Student: How does a small antibody domain grip a surface that is greasy in one place and charged in the next? The target is a bacterial protein, the type I restriction enzyme R protein N-terminal domain-containing protein. Its site sets leucines and isoleucines on helices beside loops that carry an aspartate and lysines. The binder is a nanobody. Nobody has measured binding here: every structure and every outcome we discuss is a computed prediction.

Target sequence: MSNITFARNLVKGKIAETIFAQMLRETKDFTVLEFGYEKIIPELVQQGHDKKNNDIIETLRTAPDFAVINQKTKKVQLVEVKYMRNLNLKYVLEDAVRMSKSWNPSYLFIATLDGFYFDGIDDIINNGGKISMFPAEYANIELQKRYLQILIDFEGKN
Starting binder: QVQLVQSGGGLVQAGGSLRLSCAASVRNSIIYRMGWYRQAPGKQRELVADINSLLIPKYADSGKGRFTISRDNAKNTVYLQMNRLKPEDTAVYYCHAKVQGYSGDDAWGQGTQVTVSS

Structure prediction before any mutation:
Amino acid sequence: MSNITFARNLVKGKIAETIFAQMLRETKDFTVLEFGYEKIIPELVQQGHDKKNNDIIETLRTAPDFAVINQKTKKVQLVEVKYMRNLNLKYVLEDAVRMSKSWNPSYLFIATLDGFYFDGIDDIINNGGKISMFPAEYANIELQKRYLQILIDFEGKN
Amino acid sequence: QVQLVQSGGGLVQAGGSLRLSCAASVRNSIIYRMGWYRQAPGKQRELVADINSLLIPKYADSGKGRFTISRDNAKNTVYLQMNRLKPEDTAVYYCHAKVQGYSGDDAWGQGTQVTVSS
């Protein structure tokens, strides 16, 4: 795999995270907070403590990207964001199972070139990897279309 | 499994119109893309139009401006309105769906003949 191909895959993941956060912020119905998990594992590796701390490292590897506060209900949801080219039942189920080991309850948001999808990880597991369309109640269809176009435009230029 | 049942098609004079319909038999699975392909005698199967779950359409150049795709997510049904038909639109038209599955399952309809006479 070329360095360019690897970099493009990383960028698609970051685009999906940006889309999720900014789309929800635009509704003004949610507060979206990033966690700083990304610094912990590299620090442990740099200090040579990674093998001694394998259990916590594996927990942190599955940590959700965001905490989302619903301003109407005041409920907090932990949300992991993924990009997938194909909405594969097996991969969605595997991600939910992996998250359920340390981060239950939490939610999975999946961006594809065909739409946005969202469910709690328990519902995904109980339904064999099936995932629902992202609810229009959270972000209306017109708003979802505008943010999906960002991902479509990126894929079309590269 | 997903089954696609096509309706519409037939013989029409040049300049005429046809509407193709395709209903999917799955209710609780995500069909994240539905569309239409066609295959004329001696040619490869080619995309005509498709539409995603947010109802964003994509059209091949051959039918752009004359064909309109639409989708009813509640009924898992896709429609292709074909206007100002030309003899070169003569082909077997196949409904296609991409469904959430273990192997990225594609489903194909049985095909319907569209014949445009001069």

Tutor: Numbers simply count along each chain. In the starting model, the binder's first loop brings Arg33 to a salt bridge with the target's Asp114. Its second loop lays Leu54 and Ile56 on the helices, around the target's Ile141, Lys145, Leu148 and Ile152. Its third loop runs along the target's Leu87 and Leu89. This design is the first incumbent.

Student: The first candidate has three swaps: Tyr32 to Arg, Asn52 to Asp and Leu54 to Gln. Tyr32 hydrogen-bonds the target's Asn86 and packs on Leu87 and Asp114, Asn52 packs on Asp114, and Leu54 sits among Gly115, Ile141, Gln144, Lys145 and Leu148. I need a binder at least as good as the incumbent. Does this one clear that bar?

Tutor: No, it is predicted to fall far short, and the model finds no settled placement for the new side chains. One likely contributor is Asp52, a negative charge facing the target's negative Asp114. The three swaps can't be separated, and the incumbent stays.

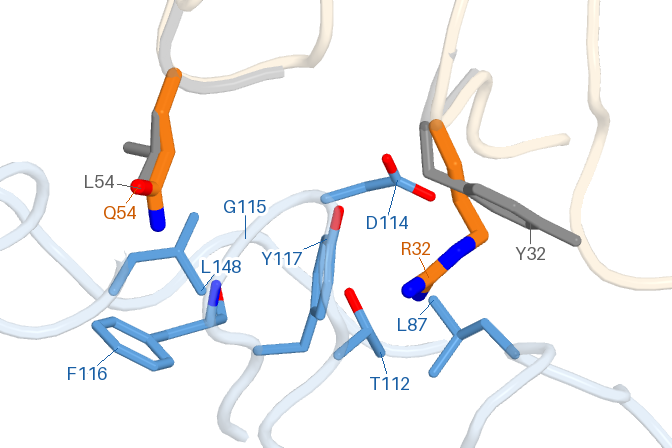
The variant laid onto the earlier design's pose, with old side chains gray, Tyr32 to Arg and Leu54 to Gln in orange, and target residues including Leu87, Asp114 and Leu148 in blue. Here and below, any dashes link polar atoms that lie close in one sampled model; some don't hold up in repeat predictions, and the text doesn't count them.

Student: Next, Leu55 to Ile with Tyr102 to Phe. Leu55 only grazes the target's Lys145. Tyr102 packs on Leu89 and Lys90, and its backbone hydrogen-bonds Asn88. Predict the outcome for complex formation.

Tutor: Complex formation is predicted to be strongly disfavoured, with no reliable pose. Both swaps are mild, and the contacts don't explain so large a drop. The incumbent stays.

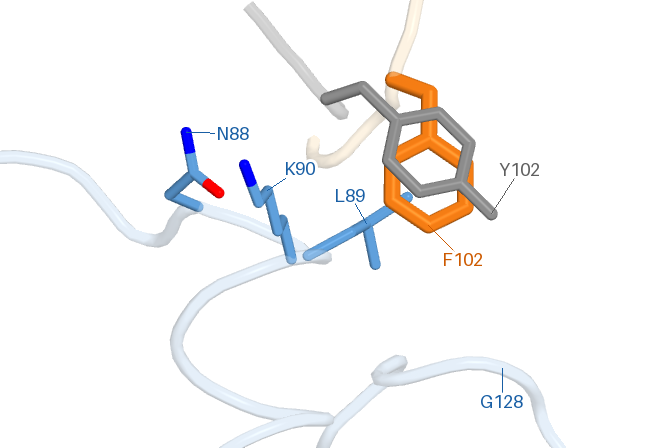
Close-up of Tyr102 to Phe, with the target's Asn88, Leu89 and Lys90.

Student: Now Leu54 to Trp, Leu55 to Ile and Tyr102 to Arg, against the same contacts as before. True or false: this candidate binds the target less tightly than the incumbent?

Tutor: True, it is predicted to bind much less tightly, again without a trustworthy pose. Trp54 is probably too bulky for the place Leu54 fills between the target's Ile141 and Leu148, though its companions may share the blame. The incumbent stays.

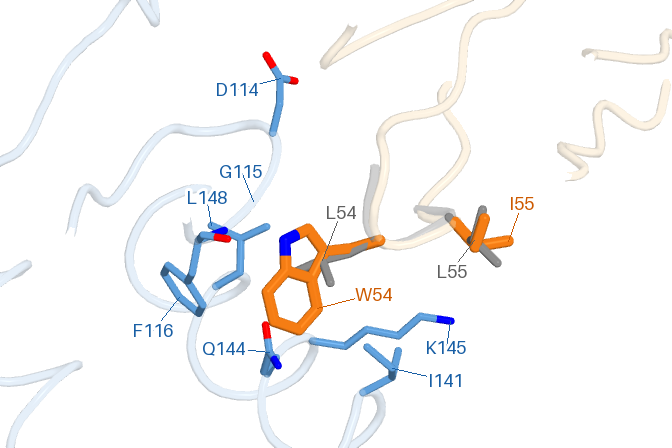
The variant laid onto the earlier design's pose, showing Leu54 to Trp and Leu55 to Ile near the target's Ile141, Lys145 and Leu148.

Student: A single swap: Gly101 to Leu. Gly101 pairs backbone to backbone with the target's Leu89. Would the change leave the binder binding any differently?

Tutor: No, essentially no differently, by prediction. Leu101 keeps that backbone pairing, which doesn't depend on a side chain, and adds no contact. A tie doesn't displace the incumbent.

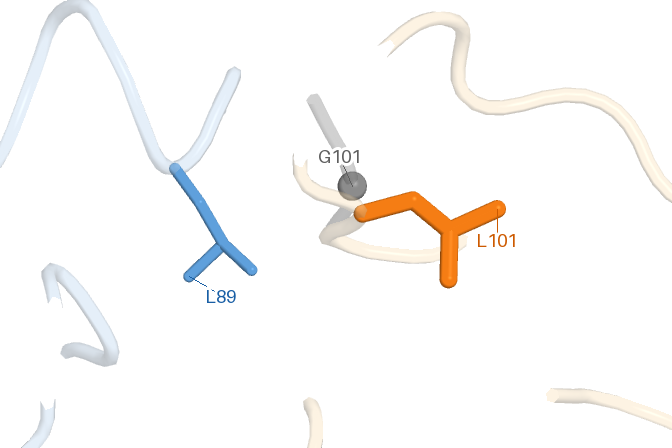
Close-up of Gly101 to Leu, with the target's Leu89.

Student: Then Asn28 to Gln, Asn52 to Arg and Gln100 to Leu. Asn28 skims the target's Lys130, and Asn52 packs on Asp114. Gln100 packs on Leu87 and Leu89 and hydrogen-bonds the backbone of Gly129. Is this candidate at least as good as the incumbent?

Tutor: No, it is predicted to fall far short, with no dependable pose. Charge alone would let Arg52 attract the target's Asp114, so the contacts don't explain the failure. The incumbent stays.

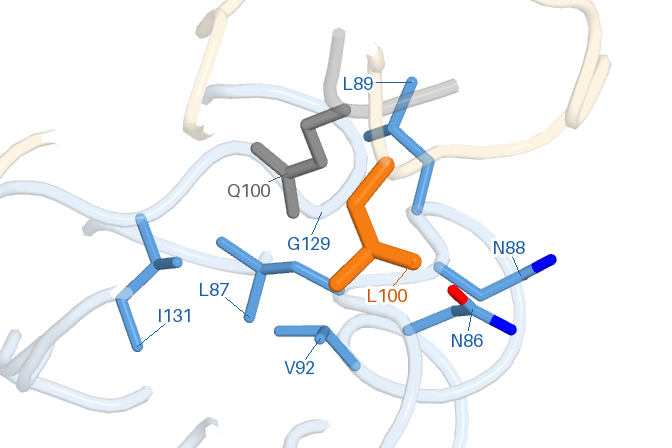
The variant laid onto the earlier design's pose, showing Gln100 to Leu near the target's Leu87, Leu89 and Gly129.

Student: Tyr32 to Leu, alone. It gives up the tyrosine's hydrogen bond to the target's Asn86. What do you predict for complex formation?

Tutor: Complex formation is predicted to be favoured: this candidate is better and becomes the incumbent. Leu32 still packs on the target's Leu87 and Asp114, and adds Tyr117. An apolar side chain probably suits Leu87 and Tyr117 well enough to repay the lost hydrogen bond. Nearby, Arg33 now also hydrogen-bonds the backbone of Leu113, and Ser53 reaches Met133.

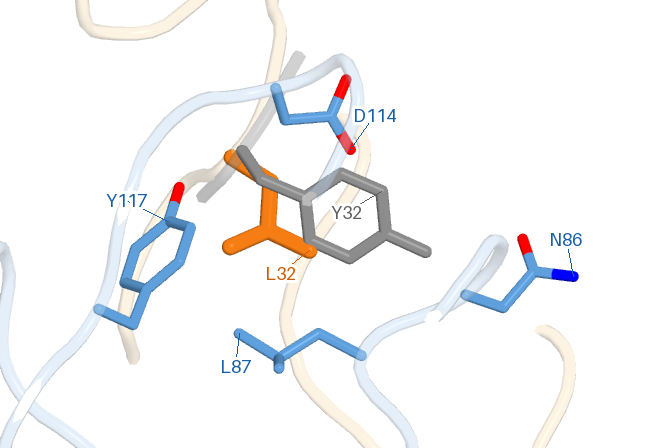
Close-up of Tyr32 to Leu, with the target's Asn86, Leu87, Asp114 and Tyr117.

Student: On that background, Leu55 to Asp with Ser103 to Gly. Leu55 grazes the target's Lys145, and Ser103 grazes Asn88. True or false: this candidate binds less tightly than the incumbent?

Tutor: False; it is predicted to bind more tightly, and it takes over as the incumbent. The direct contacts hardly change, and Arg33 even loses its hydrogen bond to Leu113. A negative Asp55 near the positive Lys145 may help, but the pair of swaps was never split.

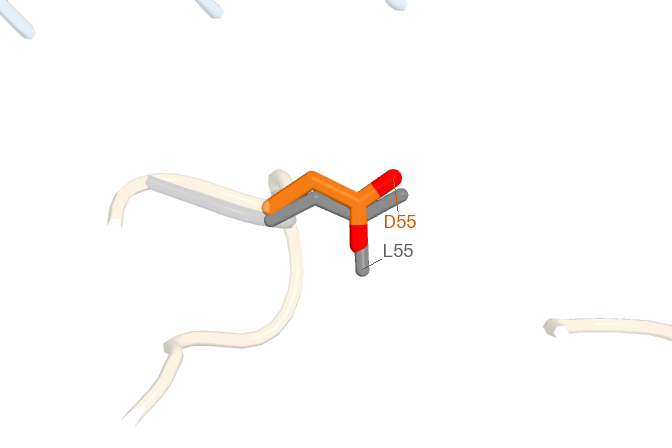
Close-up of Leu55 to Asp, where no target residue is close enough to be drawn.

Student: Next come Ile30 to Asp, Leu32 to Tyr and Tyr102 to Ser. Ile30 lies lightly against the target's Lys130, Ile131 and Ser132, Leu32 packs on Leu87, Asp114 and Tyr117, and Tyr102 covers Leu89 and Lys90. Would binding differ from the incumbent's?

Tutor: Yes, it is predicted to be much weaker, and no pose holds up. Ser102 is probably too small to cover what Tyr102 covers, but the other two swaps could matter as much. The incumbent stays.

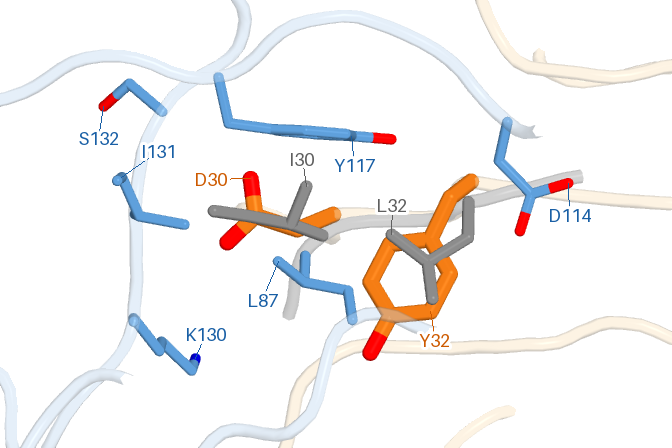
Close-up of Leu32 to Tyr and Ile30 to Asp, with the target's Leu87, Asp114, Tyr117 and Lys130.

Student: Ser53 to Phe, Leu54 to Tyr and Gln100 to Asn. Ser53 pairs with the target's Asp114 through its backbone, and its side chain hydrogen-bonds Asp114's backbone and Tyr117. Leu54 sits on the helices. Gln100 packs on Leu87 and Leu89 and hydrogen-bonds Ile131's backbone. Does this clear the bar?

Tutor: No, it is predicted to fall far short, with no convincing pose. Tyr54 is larger and more polar than the leucine it replaces among Ile141 and Leu148, a plausible part of the trouble. The incumbent stays.

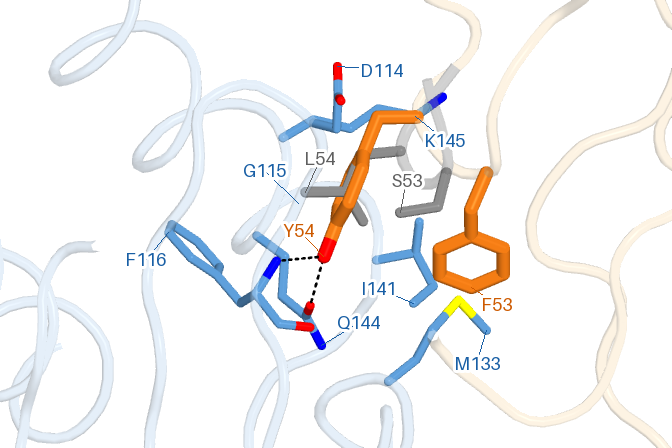
Close-up of Leu54 to Tyr and Ser53 to Phe, with the target's Asp114, Met133, Ile141 and Lys145.

Student: The same region again: Ser53 to Gly, Gln100 to Met and Gly104 to Ile. Gly104 has no lasting contact, while the other two would give up side-chain hydrogen bonds. What is the predicted effect on complex formation?

Tutor: It is predicted to be favoured, and this candidate becomes the incumbent. Gly53 keeps the backbone pairing with the target's Asp114. Met100 still packs on Leu87 and Leu89, and Ile104 joins it on Leu89. The extra apolar cover over those leucines probably helps, though no single swap can be credited. There are losses too, including Gly101's backbone pairing with Leu89.

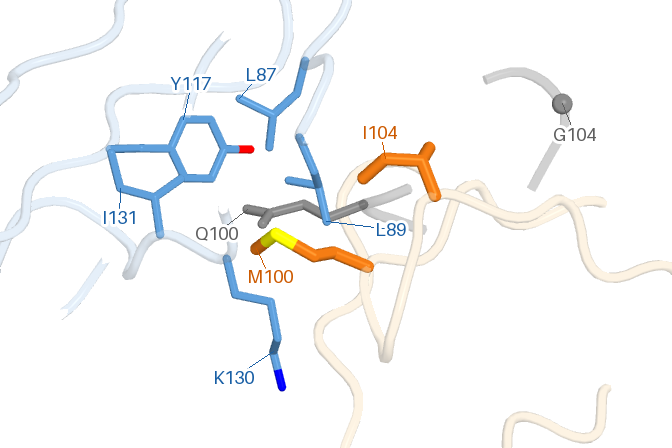
Close-up of Gln100 to Met and Gly104 to Ile, with the target's Leu87, Leu89 and Ile131.

Student: Leu32 to Phe with Gly53 to Lys. Leu32 now packs on the target's Leu87 and Tyr117, and Gly53 holds the backbone pairing with Asp114. True or false: this candidate binds less tightly than the incumbent?

Tutor: True, much less tightly by prediction, with no pose to rely on. Lys53 ought to be attracted to the target's Asp114, so simple charge doesn't account for it. The incumbent stays.

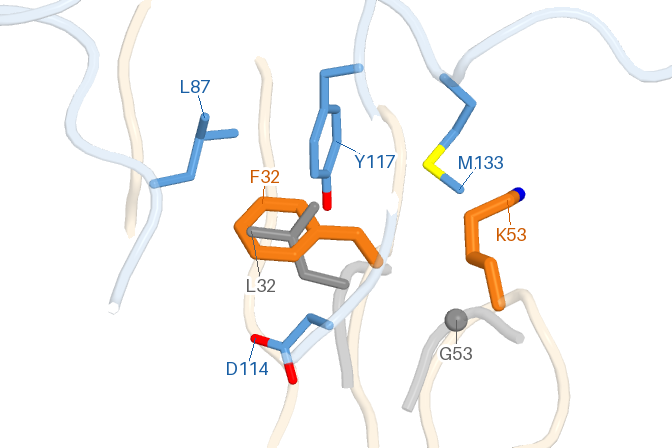
Close-up of Leu32 to Phe and Gly53 to Lys, with the target's Leu87, Asp114, Tyr117 and Met133.

Student: Leu32 to Thr with Gly53 to Ser, at the same two positions. Would binding differ?

Tutor: Yes, it is predicted to be weaker, though a pose survives. Ser53 regains a hydrogen bond to Asp114's backbone and packs on Met133. Thr32 touches the target's Asp114 and Tyr117 but no longer Leu87. A smaller, more polar side chain is probably a poorer partner for that leucine. The incumbent stays.

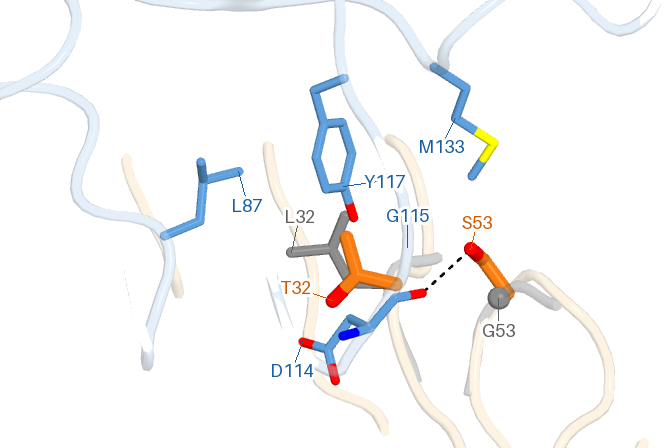
Close-up of Leu32 to Thr and Gly53 to Ser, with the target's Leu87, Asp114, Tyr117 and Met133.

Student: Ile30 to Leu with Leu32 to Val. Ile30 packs on the target's Met133, and Leu32 on Leu87 and Tyr117. Is this at least as good as the incumbent?

Tutor: Yes, it is predicted to match it, no more. Leu30 stays on Met133. Val32 shifts to Asp114, while Met100 picks up Tyr117. Both swaps keep the side chains apolar, which likely explains the small effect. The incumbent stays.

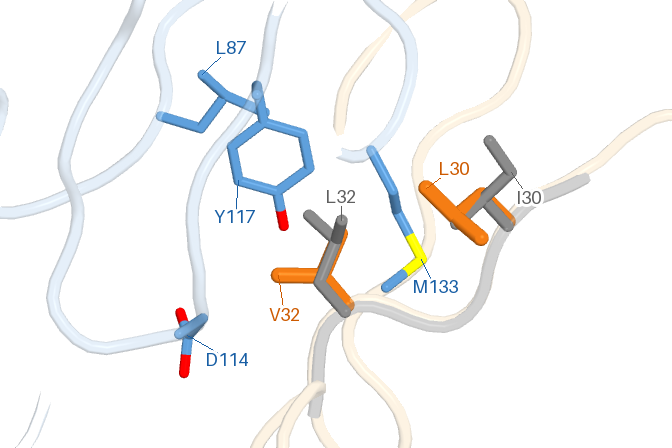
Close-up of Leu32 to Val and Ile30 to Leu, with the target's Leu87, Asp114, Tyr117 and Met133.

Student: Asn52 to Trp, alone. Asn52 hydrogen-bonds the backbone of the target's Leu113 and packs on Asp114. What happens to complex formation?

Tutor: It is predicted to be strongly disfavoured, with no credible pose. Here the loss belongs to one swap. Tryptophan is far larger than asparagine, and probably too big for this spot. The incumbent stays.

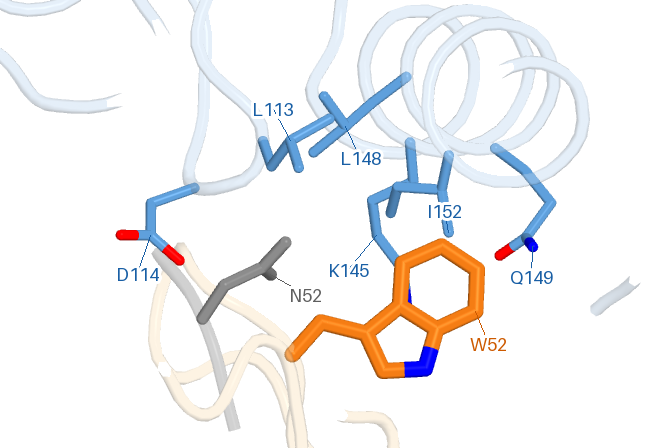
Close-up of Asn52 to Trp, with the target's Leu113, Asp114, Lys145 and Leu148.

Student: Lys58 to Asn, Lys98 to Arg and Asp106 to Glu, none of them at a residue with a lasting contact. True or false: this candidate binds less tightly than the incumbent?

Tutor: False; binding is predicted to be roughly equal. Arg98 gains a salt bridge with the target's Asp114 and a hydrogen bond to Asn86, but Arg33 loses its own hydrogen bond to Asn86. The new contacts may largely replace old ones. The incumbent stays.

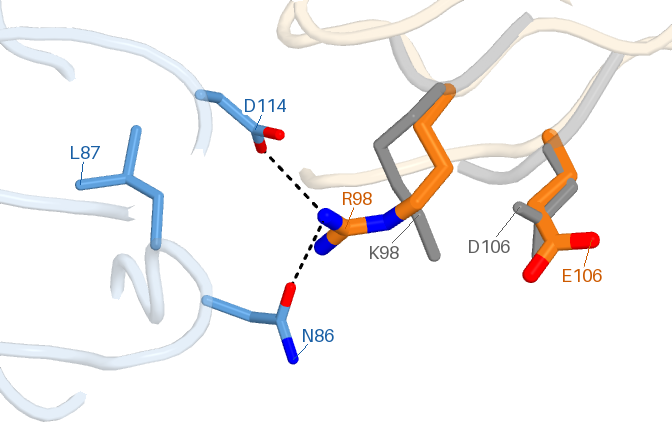
Close-up of Lys98 to Arg and Asp106 to Glu, with the target's Asn86, Leu87 and Asp114.

Student: Gly53 to Arg with Ile56 to Glu. Gly53 pairs with the target's Asp114, and Ile56 packs on Lys145, Leu148 and Ile152. Would binding differ?

Tutor: Yes, it is predicted to be much weaker, with no firm pose. Glu56 could attract Lys145, but a charge is a poor match for Leu148 and Ile152. Arg53 may contribute as well. The incumbent stays.

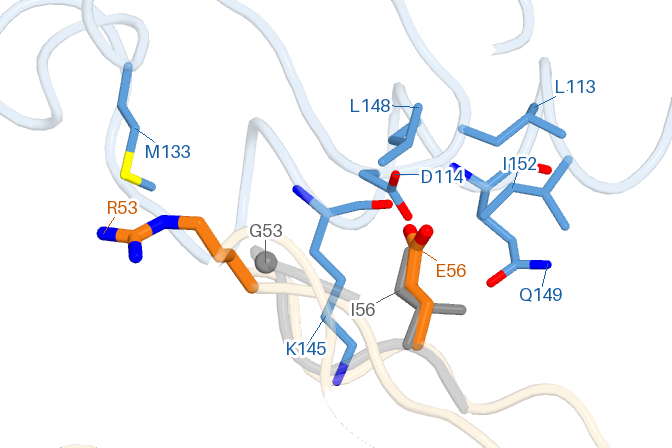
The variant laid onto the earlier design's pose, showing Ile56 to Glu and Gly53 to Arg near the target's Asp114, Lys145, Leu148 and Ile152.

Student: So which design stands at the end?

Tutor: The one carrying Tyr32 to Leu, Ser53 to Gly, Leu55 to Asp, Gln100 to Met, Ser103 to Gly and Gly104 to Ile. It is predicted to be far better than the start, with a confidently modelled interface.

Final binder: QVQLVQSGGGLVQAGGSLRLSCAASVRNSIILRMGWYRQAPGKQRELVADINGLDIPKYADSGKGRFTISRDNAKNTVYLQMNRLKPEDTAVYYCHAKVMGYGIDDAWGQGTQVTVSS

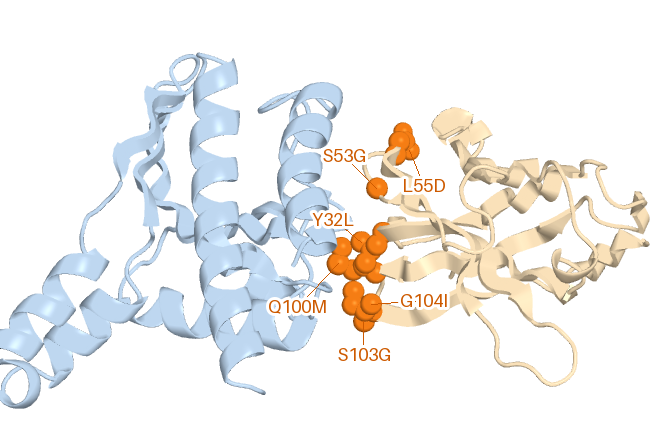
The whole final complex, target pale blue and binder pale orange, with the side chains that differ from the start as orange spheres.

Student: What does this target want from a binder?

Tutor: The predictions favor apolar side chains of moderate size on the helices: Leu54 and Ile56. Gln, Trp and Tyr at 54 and Glu at 56 all sit in failed candidates, though always in company. Position 32 favors leucine over tyrosine, the one clean comparison there. Valine holds level alongside another swap, while threonine and phenylalanine appear in losing pairs.

Around the target's Asp114, keep Arg33, which was never varied, for its salt bridge. Keep Asn52 as well: Trp fails there by itself, and Asp and Arg fail in groups. Glycine at 53 preserves the backbone pairing, and every larger residue tried in its place belongs to a losing candidate.

Over the target's Leu87 and Leu89, Met100 and Ile104 look favorable, but they arrived together with Gly53. Asp55 near Lys145 is promising yet unproven, since it came with Gly103. Tyr102 is best left alone, as every group that changed it failed.

Above all, avoid bulk at 52 and, more tentatively, polar or charged side chains facing the helices. Extra hydrogen bonds are no guarantee of a better prediction.